User: The target is a KTSC domain-containing protein from Sphingomonadales, possibly just one domain of it, and the binder is an antibody Fv.

Target: MAGVRAASFPDSSAITRAAYDPDRRVLDLWYAGGDRYSYFDVPAQVYERLRAAPSAGAFVNAEVKPVYRHEIEPGRRRFRPD

Starting design: VH: QVQLVQSGAEVKKPGASVKVSCKAFGYTLTRHLIHWVRQAPGQGLEWVGWIHGLYGVARYAQKFQGRVTMTRDTSISTAYMELSRLRSDDTAVYYCARANLSLDWALDSWGQGTMVTVSS VL: DIQMTQSPSSVSASVGDRVTIACQASQYISIFLNWYQQRPGKAPQLLIYKASTLQSGVPSRFSGSGSGTDFTLTINSLQPEDFATYYCQQNYDTPSTFGGGTKLEIK

Co-folded model of the target and the binder:
Amino acid sequence: MAGVRAASFPDSSAITRAAYDPDRRVLDLWYAGGDRYSYFDVPAQVYERLRAAPSAGAFVNAEVKPVYRHEIEPGRRRFRPD
Amino acid sequence: QVQLVQSGAEVKKPGASVKVSCKAFGYTLTRHLIHWVRQAPGQGLEWVGWIHGLYGVARYAQKFQGRVTMTRDTSISTAYMELSRLRSDDTAVYYCARANLSLDWALDSWGQGTMVTVSS
Amino acid sequence: DIQMTQSPSSVSASVGDRVTIACQASQYISIFLNWYQQRPGKAPQLLIYKASTLQSGVPSRFSGSGSGTDFTLTINSLQPEDFATYYCQQNYDTPSTFGGGTKLEIK
Repeated sequence: MAGVRAASFPDSSAITRAAYDPDRRVLDLWYAGGDRYSYFDVPAQVYERLRAAPSAGAFVNAEVKPVYRHEIEPGRRRFRPD
Repeated sequence: QVQLVQSGAEVKKPGASVKVSCKAFGYTLTRHLIHWVRQAPGQGLEWVGWIHGLYGVARYAQKFQGRVTMTRDTSISTAYMELSRLRSDDTAVYYCARANLSLDWALDSWGQGTMVTVSS
Repeated sequence: DIQMTQSPSSVSASVGDRVTIACQASQYISIFLNWYQQRPGKAPQLLIYKASTLQSGVPSRFSGSGSGTDFTLTINSLQPEDFATYYCQQNYDTPSTFGGGTKLEIK
């Protein structure tokens, strides 16, 4: 609790909230469609830059999605159909 | 002051459908989620799903997938939950609740509940 | 799905007692654990969100703590109006899930 940071993005059409756990180095992003993605091995300053970004959506597309390994929440995996 | 007012109690036979309404007063549906949570007599709370008030996107618990549909009408600030192919174990009080973005989606306002009884 | 396990399922206590209720998540949920109070015959009401933040209007005798998988709700100096069932809820993953509840009864 003391280490986890969280922010809401009421004006973003891309994400609704973010949380960063510095002990695990995991950034959680909740997208506007409701899905949560975990991004791994993310430096804390990436979270701080996201929180301060003029466009959270643009930041995520440029600085997060293409850079960090990620998983969608377990019930929503976007692998191929089995 | 936010208030959620639900439609009245329903008695249904197995195999029928029920549609419960949830009208919001004191706020618009934009940027908030409306959750549906049910409680069988003497039992705990069970999440059914949520719908996004502005975009209409919905997510459902797996056990209800294929039987539940959540919709909303933003012009009258009303959310709906329809549950089909009713069974006796669907007998419960059905609550709507606002997930407040400012409280990290905590359910900060609840409707009074709608009793749905399914009996032959 | 993330299962939420509450303990105890019921507790008897006297006015003035300190009561602690535990909630354990089957998987990591960060701090995204909420507590609700449900008085008999009424809808649930939000007490605490984000593990430890009190909802507006909630008495300071209520407190919450925890992160990750283990969380607690504490009521200091139990009052007569605190007789209710208490539920934890995670809103980290979909589907959102509730604990089984803890019924608090007066001795």

Where do they meet?

Expert: The site spans strands carrying Arg17, Asp21, Asp28, Trp30 and Arg36, plus nearby loops. Every structure and outcome here is a computed prediction, with no binding measurements behind it. H: and L: mark the binder's heavy and light chains, target residues have no prefix, and numbering is sequential along each chain. Each variant is made from and compared with the best design so far, called the reference.

User: L:Phe32 rests against Arg17, Ala19 and Trp30. Does L:Phe32Asp reduce binding?

Expert: Yes, it reduces predicted binding, and no reliable pose emerges. A short, charged side chain probably suits this largely nonpolar patch poorly.

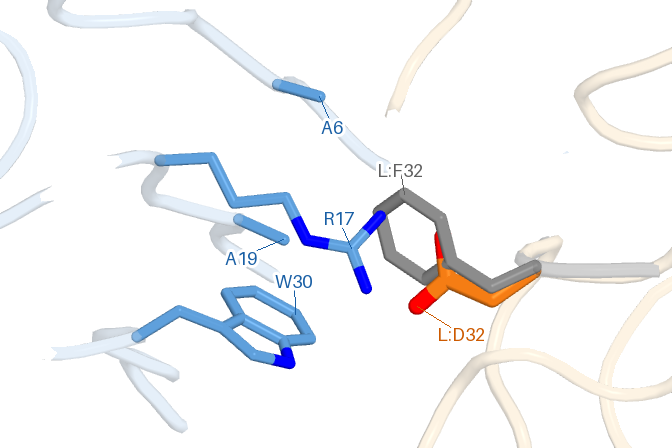
L:Phe32Asp is overlaid on the earlier pose, with the old side chain gray, the new one orange, and target residues including Arg17, Ala19 and Trp30 blue. The close-ups each come from a single predicted structure, whose polar contacts are dashed; a bond that most other predictions lack is treated as absent in the text.

User: L:Asp93 forms a salt bridge with Arg36 but lies near the like-charged Glu73. What's L:Asp93Asn likely to do to binding?

Expert: Diminish it, the prediction says, with the pose uncertain. Losing the salt bridge may outweigh any relief from repulsion.

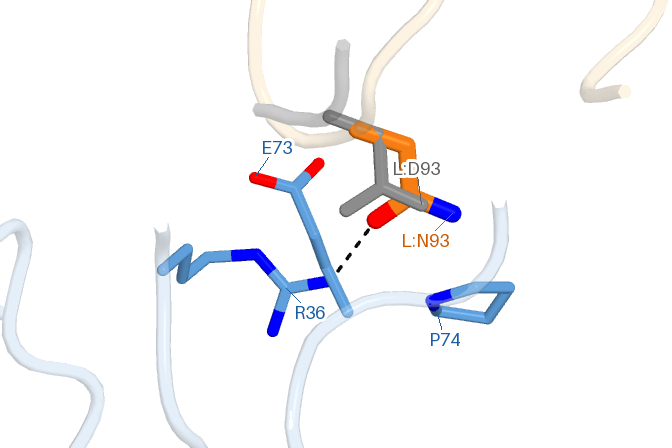
L:Asp93Asn is shown with Arg36 and Glu73.

User: The backbone of H:Asp104 hydrogen-bonds to Arg17. Were the binder to carry H:Asp104Ser, how would it fare?

Expert: Likely far better, so this variant becomes the reference. The backbone bond persists and H:Val57 loses its packing against Gly33, which leaves the gain unexplained.

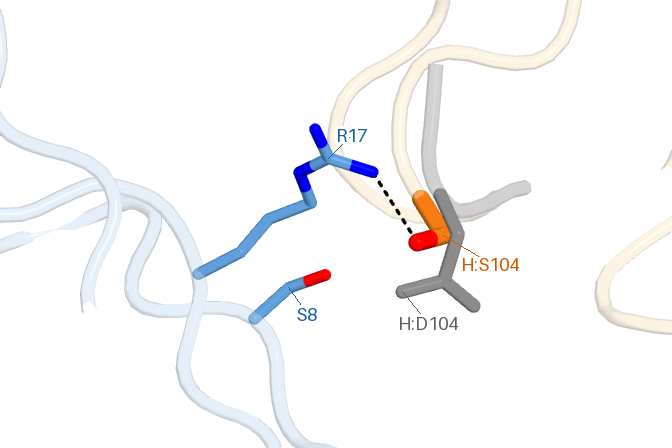
H:Asp104Ser is shown with Ser8 and Arg17.

User: L:Thr94 bonds to Glu73 through its backbone. Does L:Thr94Ser tend to improve or spoil binding?

Expert: It tends to spoil predicted binding. Serine keeps no lasting contact, so threonine's branching may help position the loop.

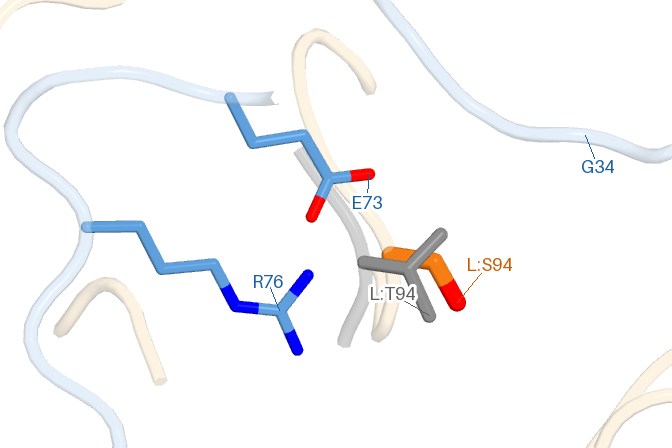
L:Thr94Ser appears with Gly34, Glu73 and Arg76.

User: L:Tyr28 hydrogen-bonds to Asp21 and leans on Arg24. Does L:Tyr28Leu reduce binding?

Expert: Yes, modelled binding falls sharply, leaving no dependable pose. Leucine lacks both the hydroxyl and the flat ring that probably serve those partners.

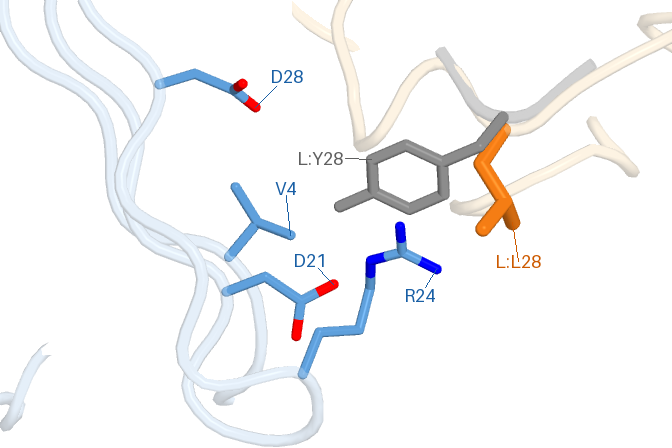
L:Tyr28Leu is overlaid on the earlier pose near Asp21 and Arg24.

User: L:Phe32 now touches Ala6, Ala19 and Trp30, while L:Asp93 pairs with Arg36. What are L:Phe32Met and L:Asp93Asn together likely to do?

Expert: Greatly diminish predicted binding, with the pose unresolved. The asparagine swap is unfavorable alone on the starting design and may contribute, but methionine's share is unknown.

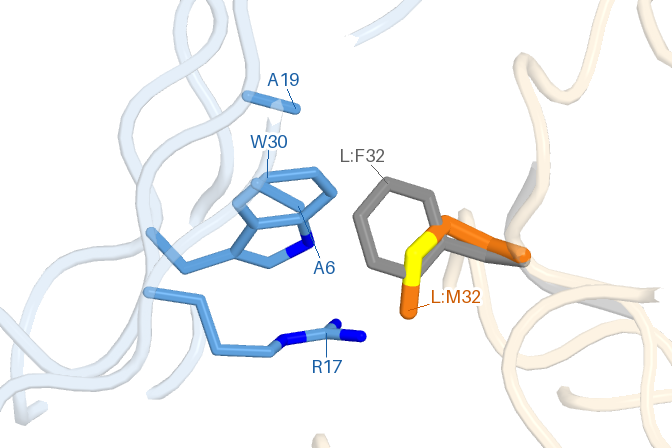
L:Phe32Met is overlaid on the earlier pose near Ala6, Ala19 and Trp30.

User: L:Pro95, in the third light-chain loop, has no stable target contact. How would L:Pro95His fare?

Expert: Likely better than the reference, which it replaces. Histidine only grazes Arg76, but L:Thr94 gains hydrogen bonds to Glu73 and the Gly34 backbone. Removing proline may let its neighbor settle against the target.

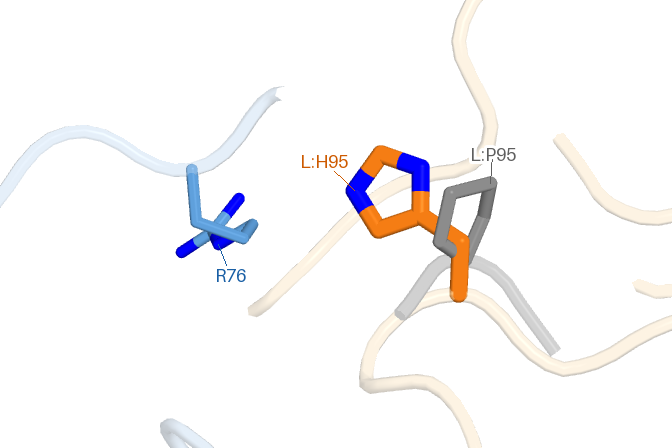
L:Pro95His is shown with Arg76.

User: L:Tyr28 still meets Asp21 and Arg24. On this reference, does L:Tyr28Leu improve or spoil binding?

Expert: It is expected to spoil it badly. Leucine still contacts Arg24 but loses the Asp21 bond, the likely cost, and L:Phe32 leaves Ala6. New bonds from L:Asp93 and L:His95 to Arg76 do not compensate.

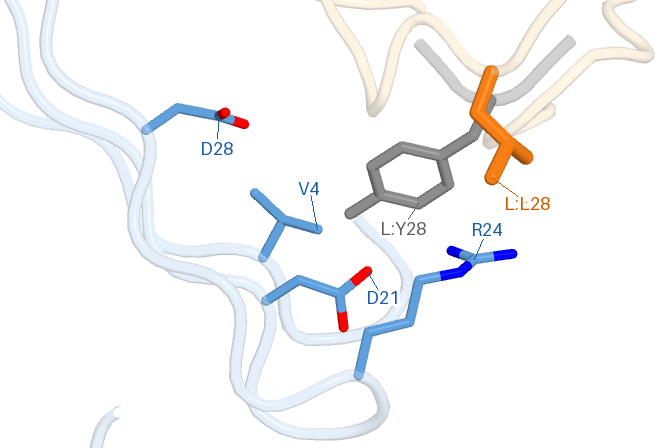
L:Tyr28Leu appears with Asp21 and Arg24.

User: L:Ser30 just brushes Val4 and Ala19. Does L:Ser30Thr reduce binding?

Expert: Yes, computed binding drops. Threonine sits against Val4 and H:Arg31 gains a salt bridge with Asp11, but H:Ser104 loses its hydrogen bond to Arg17. The extra methyl may nudge the interface.

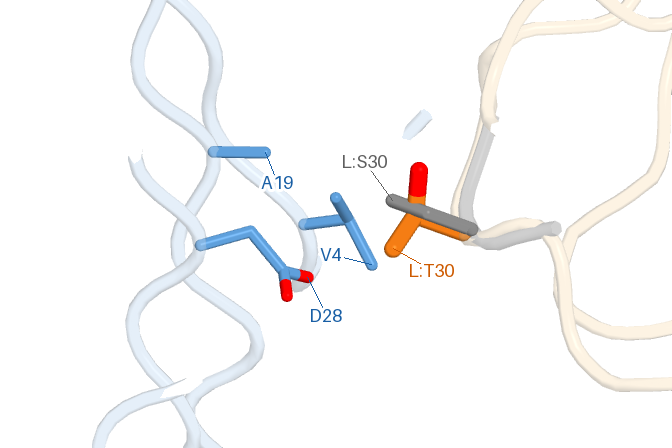
L:Ser30Thr is shown with Val4 and Ala19.

User: H:Trp105 lies against Thr16 and Arg17, and L:Phe32 against Ala6, Arg17, Ala19 and Trp30. What are H:Trp105Asp and L:Phe32Met likely to do?

Expert: Enhance predicted binding, so both enter the reference. Aspartate forms a salt bridge with Arg17, and methionine covers Arg17 and Trp30. H:His52 and H:Tyr55 reach Ala32 and H:Arg31 reaches Ser12, while H:Arg59 loses its Gly33 bond. The new charge pair plausibly helps, though neither swap can be credited alone.

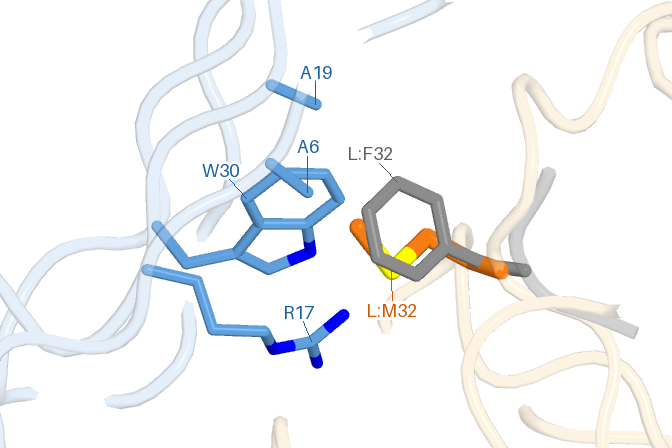
L:Phe32Met appears with Ala6, Arg17, Ala19 and Trp30.

User: With H:Asp105 paired to Arg17, how would H:Asp105Pro fare?

Expert: Likely far worse than the reference, with no trustworthy pose. Proline removes the charge and may distort the third heavy-chain loop.

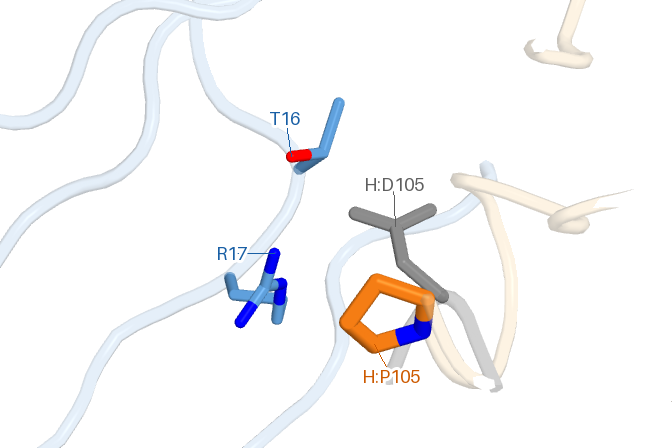
H:Asp105Pro is overlaid on the earlier pose near Thr16 and Arg17.

User: L:Met32 contacts Arg17 and Trp30. Does L:Met32Thr tend to improve or spoil binding?

Expert: It tends to spoil modelled binding severely, and the pose is unclear. Threonine, like aspartate, is probably too short and polar to cover this patch.

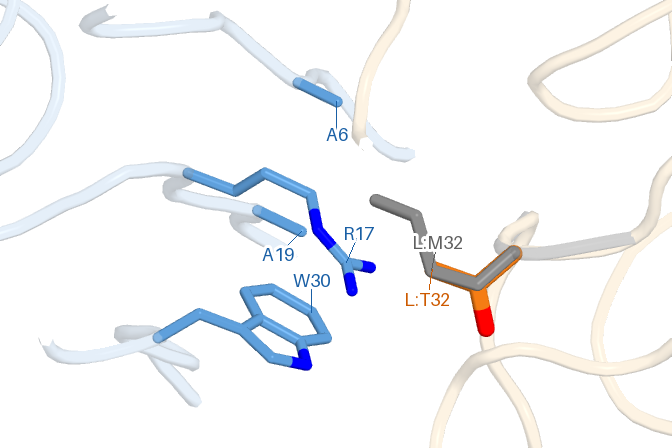
L:Met32Thr is overlaid on the earlier pose near Arg17 and Trp30.

User: L:Tyr92 nestles against Asp28, Trp30 and Arg36, hydrogen-bonding to all three through side chain or backbone. Does L:Tyr92His reduce binding?

Expert: Yes, the predicted loss is large, and the binder cannot be placed reliably. Histidine's smaller ring probably cannot span that network.

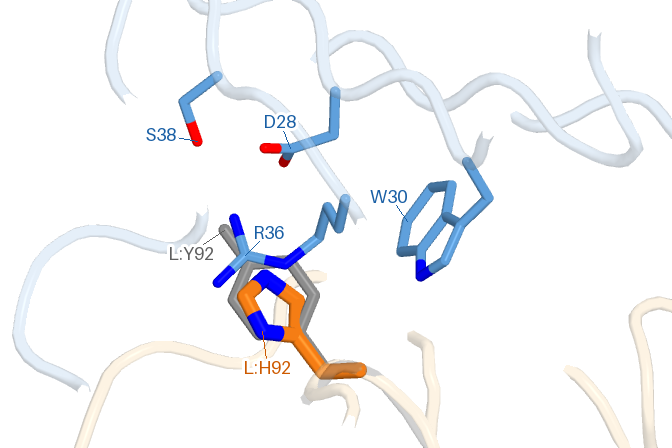
L:Tyr92His is overlaid on the earlier pose near Asp28, Trp30 and Arg36.

User: L:Tyr28 engages Asp21 and Arg24, and L:Ser30 skims Val4 and Ala19. What are L:Tyr28Leu and L:Ser30Asp likely to do?

Expert: Sharply diminish computed binding, with no settled pose. Leucine's earlier results could account for that, so aspartate's effect stays unknown.

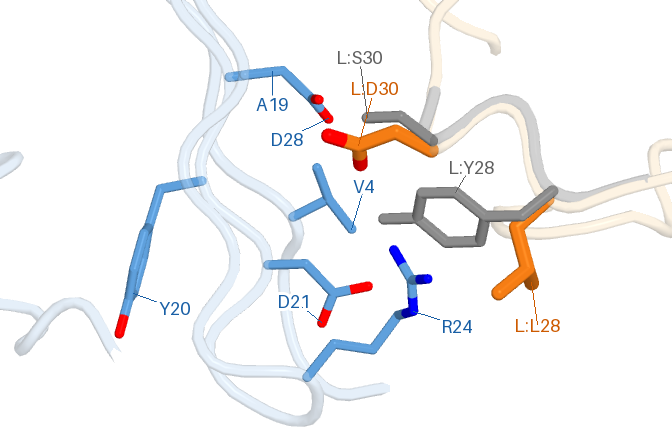
L:Tyr28Leu and L:Ser30Asp are overlaid on the earlier pose near Val4, Ala19, Asp21 and Arg24.

User: L:Ile31 touches Val4. Were the binder to carry L:Ile31Glu, how would it fare?

Expert: Likely worse than the reference. Glutamate contacts both Val4 and Ala6, and H:His52 meets Gly33, but placing a charge against nonpolar side chains is probably costly.

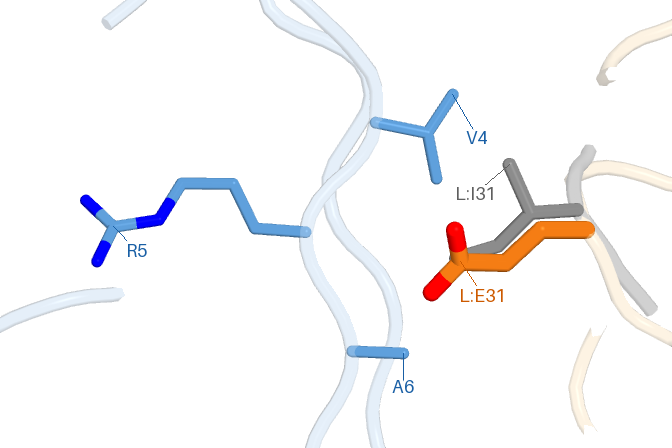
L:Ile31Glu is shown with Val4, Arg5 and Ala6.

User: H:Leu101 rests on Pro10 and Thr16 with a backbone bond to Ser8, and H:Asp105 pairs with Arg17. Do H:Leu101Tyr and H:Asp105Ile together improve or spoil binding?

Expert: They are predicted to spoil it greatly. Tyrosine keeps leucine's contacts, while isoleucine touches Arg17 without a salt bridge. Links from H:Ser104 to Ser8, L:Met32 to Arg17 and L:Asp93 to Arg76 also go. The missing charge is a plausible cause, but the swaps are not separated.

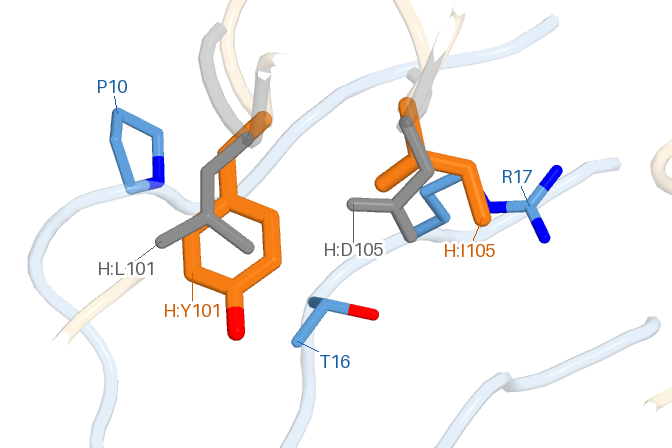
H:Leu101Tyr and H:Asp105Ile appear with Pro10, Thr16 and Arg17.

User: H:Arg31 hydrogen-bonds to the backbone of Pro10 and Ser12. Does H:Arg31Leu reduce binding?

Expert: Yes, modelled binding drops steeply. Leucine holds no contact, the binder shifts, and packing against Pro10, Ala32 and Gly34 is lost. Arginine's long, hydrogen-donating side chain seems to anchor this edge.

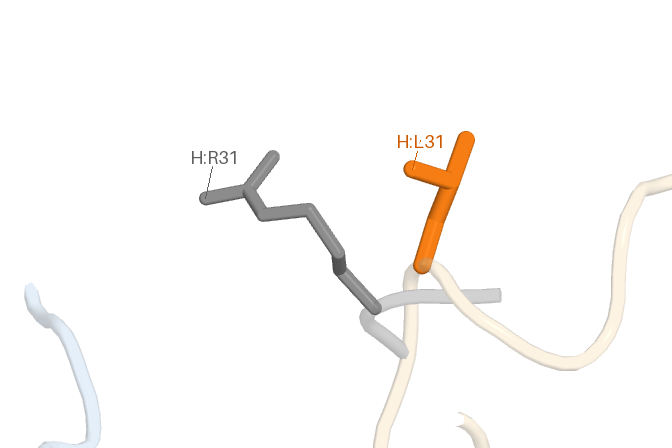
H:Arg31Leu is shown with the old binder laid onto the new pose.

User: H:Val57 lightly touches Gly33. What's H:Val57Ser likely to do to binding?

Expert: Likely nothing, by the prediction, so the reference stays. Serine makes the same faint contact and H:His52 gains one with Gly33, suggesting that this position is peripheral.

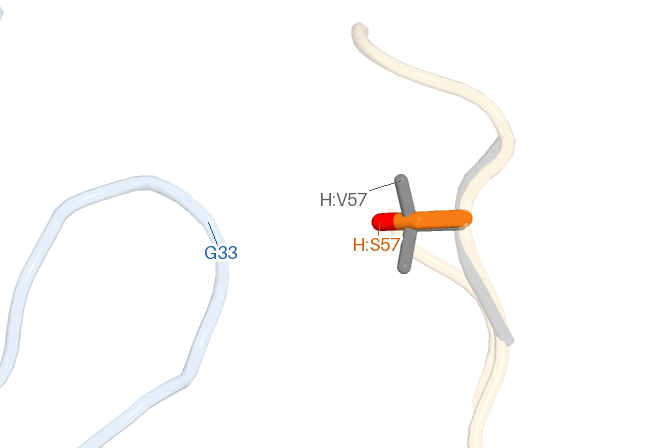
H:Val57Ser is shown with Gly33.

User: Which design comes out best overall?

Expert: The one carrying H:Asp104Ser, H:Trp105Asp, L:Phe32Met and L:Pro95His. It is predicted to bind far better than the start, with a confidently modelled interface.

Final design: VH: QVQLVQSGAEVKKPGASVKVSCKAFGYTLTRHLIHWVRQAPGQGLEWVGWIHGLYGVARYAQKFQGRVTMTRDTSISTAYMELSRLRSDDTAVYYCARANLSLSDALDSWGQGTMVTVSS VL: DIQMTQSPSSVSASVGDRVTIACQASQYISIMLNWYQQRPGKAPQLLIYKASTLQSGVPSRFSGSGSGTDFTLTINSLQPEDFATYYCQQNYDTHSTFGGGTKLEIK

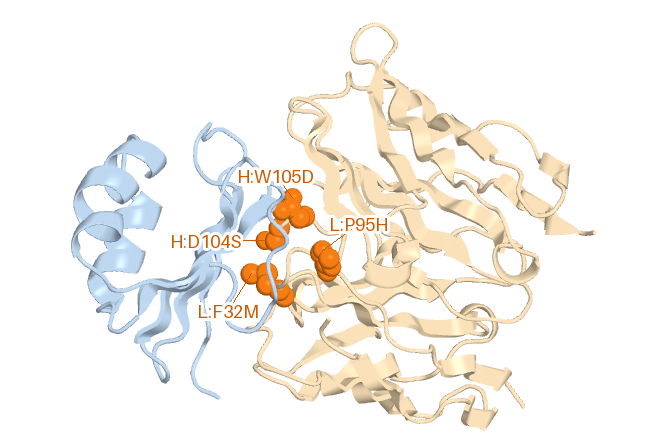
The final complex shows the target pale blue, the binder pale orange, and side chains that differ from the start as orange spheres.

User: What does this target want from a binder?

Expert: The predictions favor two light-chain tyrosines that combine packing with hydrogen bonds: L:Tyr28 at Asp21 and Arg24, and L:Tyr92 at Asp28, Trp30 and Arg36. They also favor nonpolar L:Ile31 against Val4, small L:Ser30, and a large hydrophobic residue at L:32 over Trp30. Near Glu73 and Arg76, they prefer acidic L:Asp93, branched L:Thr94, and histidine over proline at L:95.

On the heavy chain, they favor H:Arg31 reaching the target's backbone, serine over aspartate at H:104, and H:Asp105 pairing with Arg17, at least alongside L:Met32. H:57 accepts valine or serine. They argue against replacing either tyrosine with the smaller residues tried, putting acids at L:31 or L:32, a short side chain at L:32, or removing the charge at H:31, H:105 or L:93.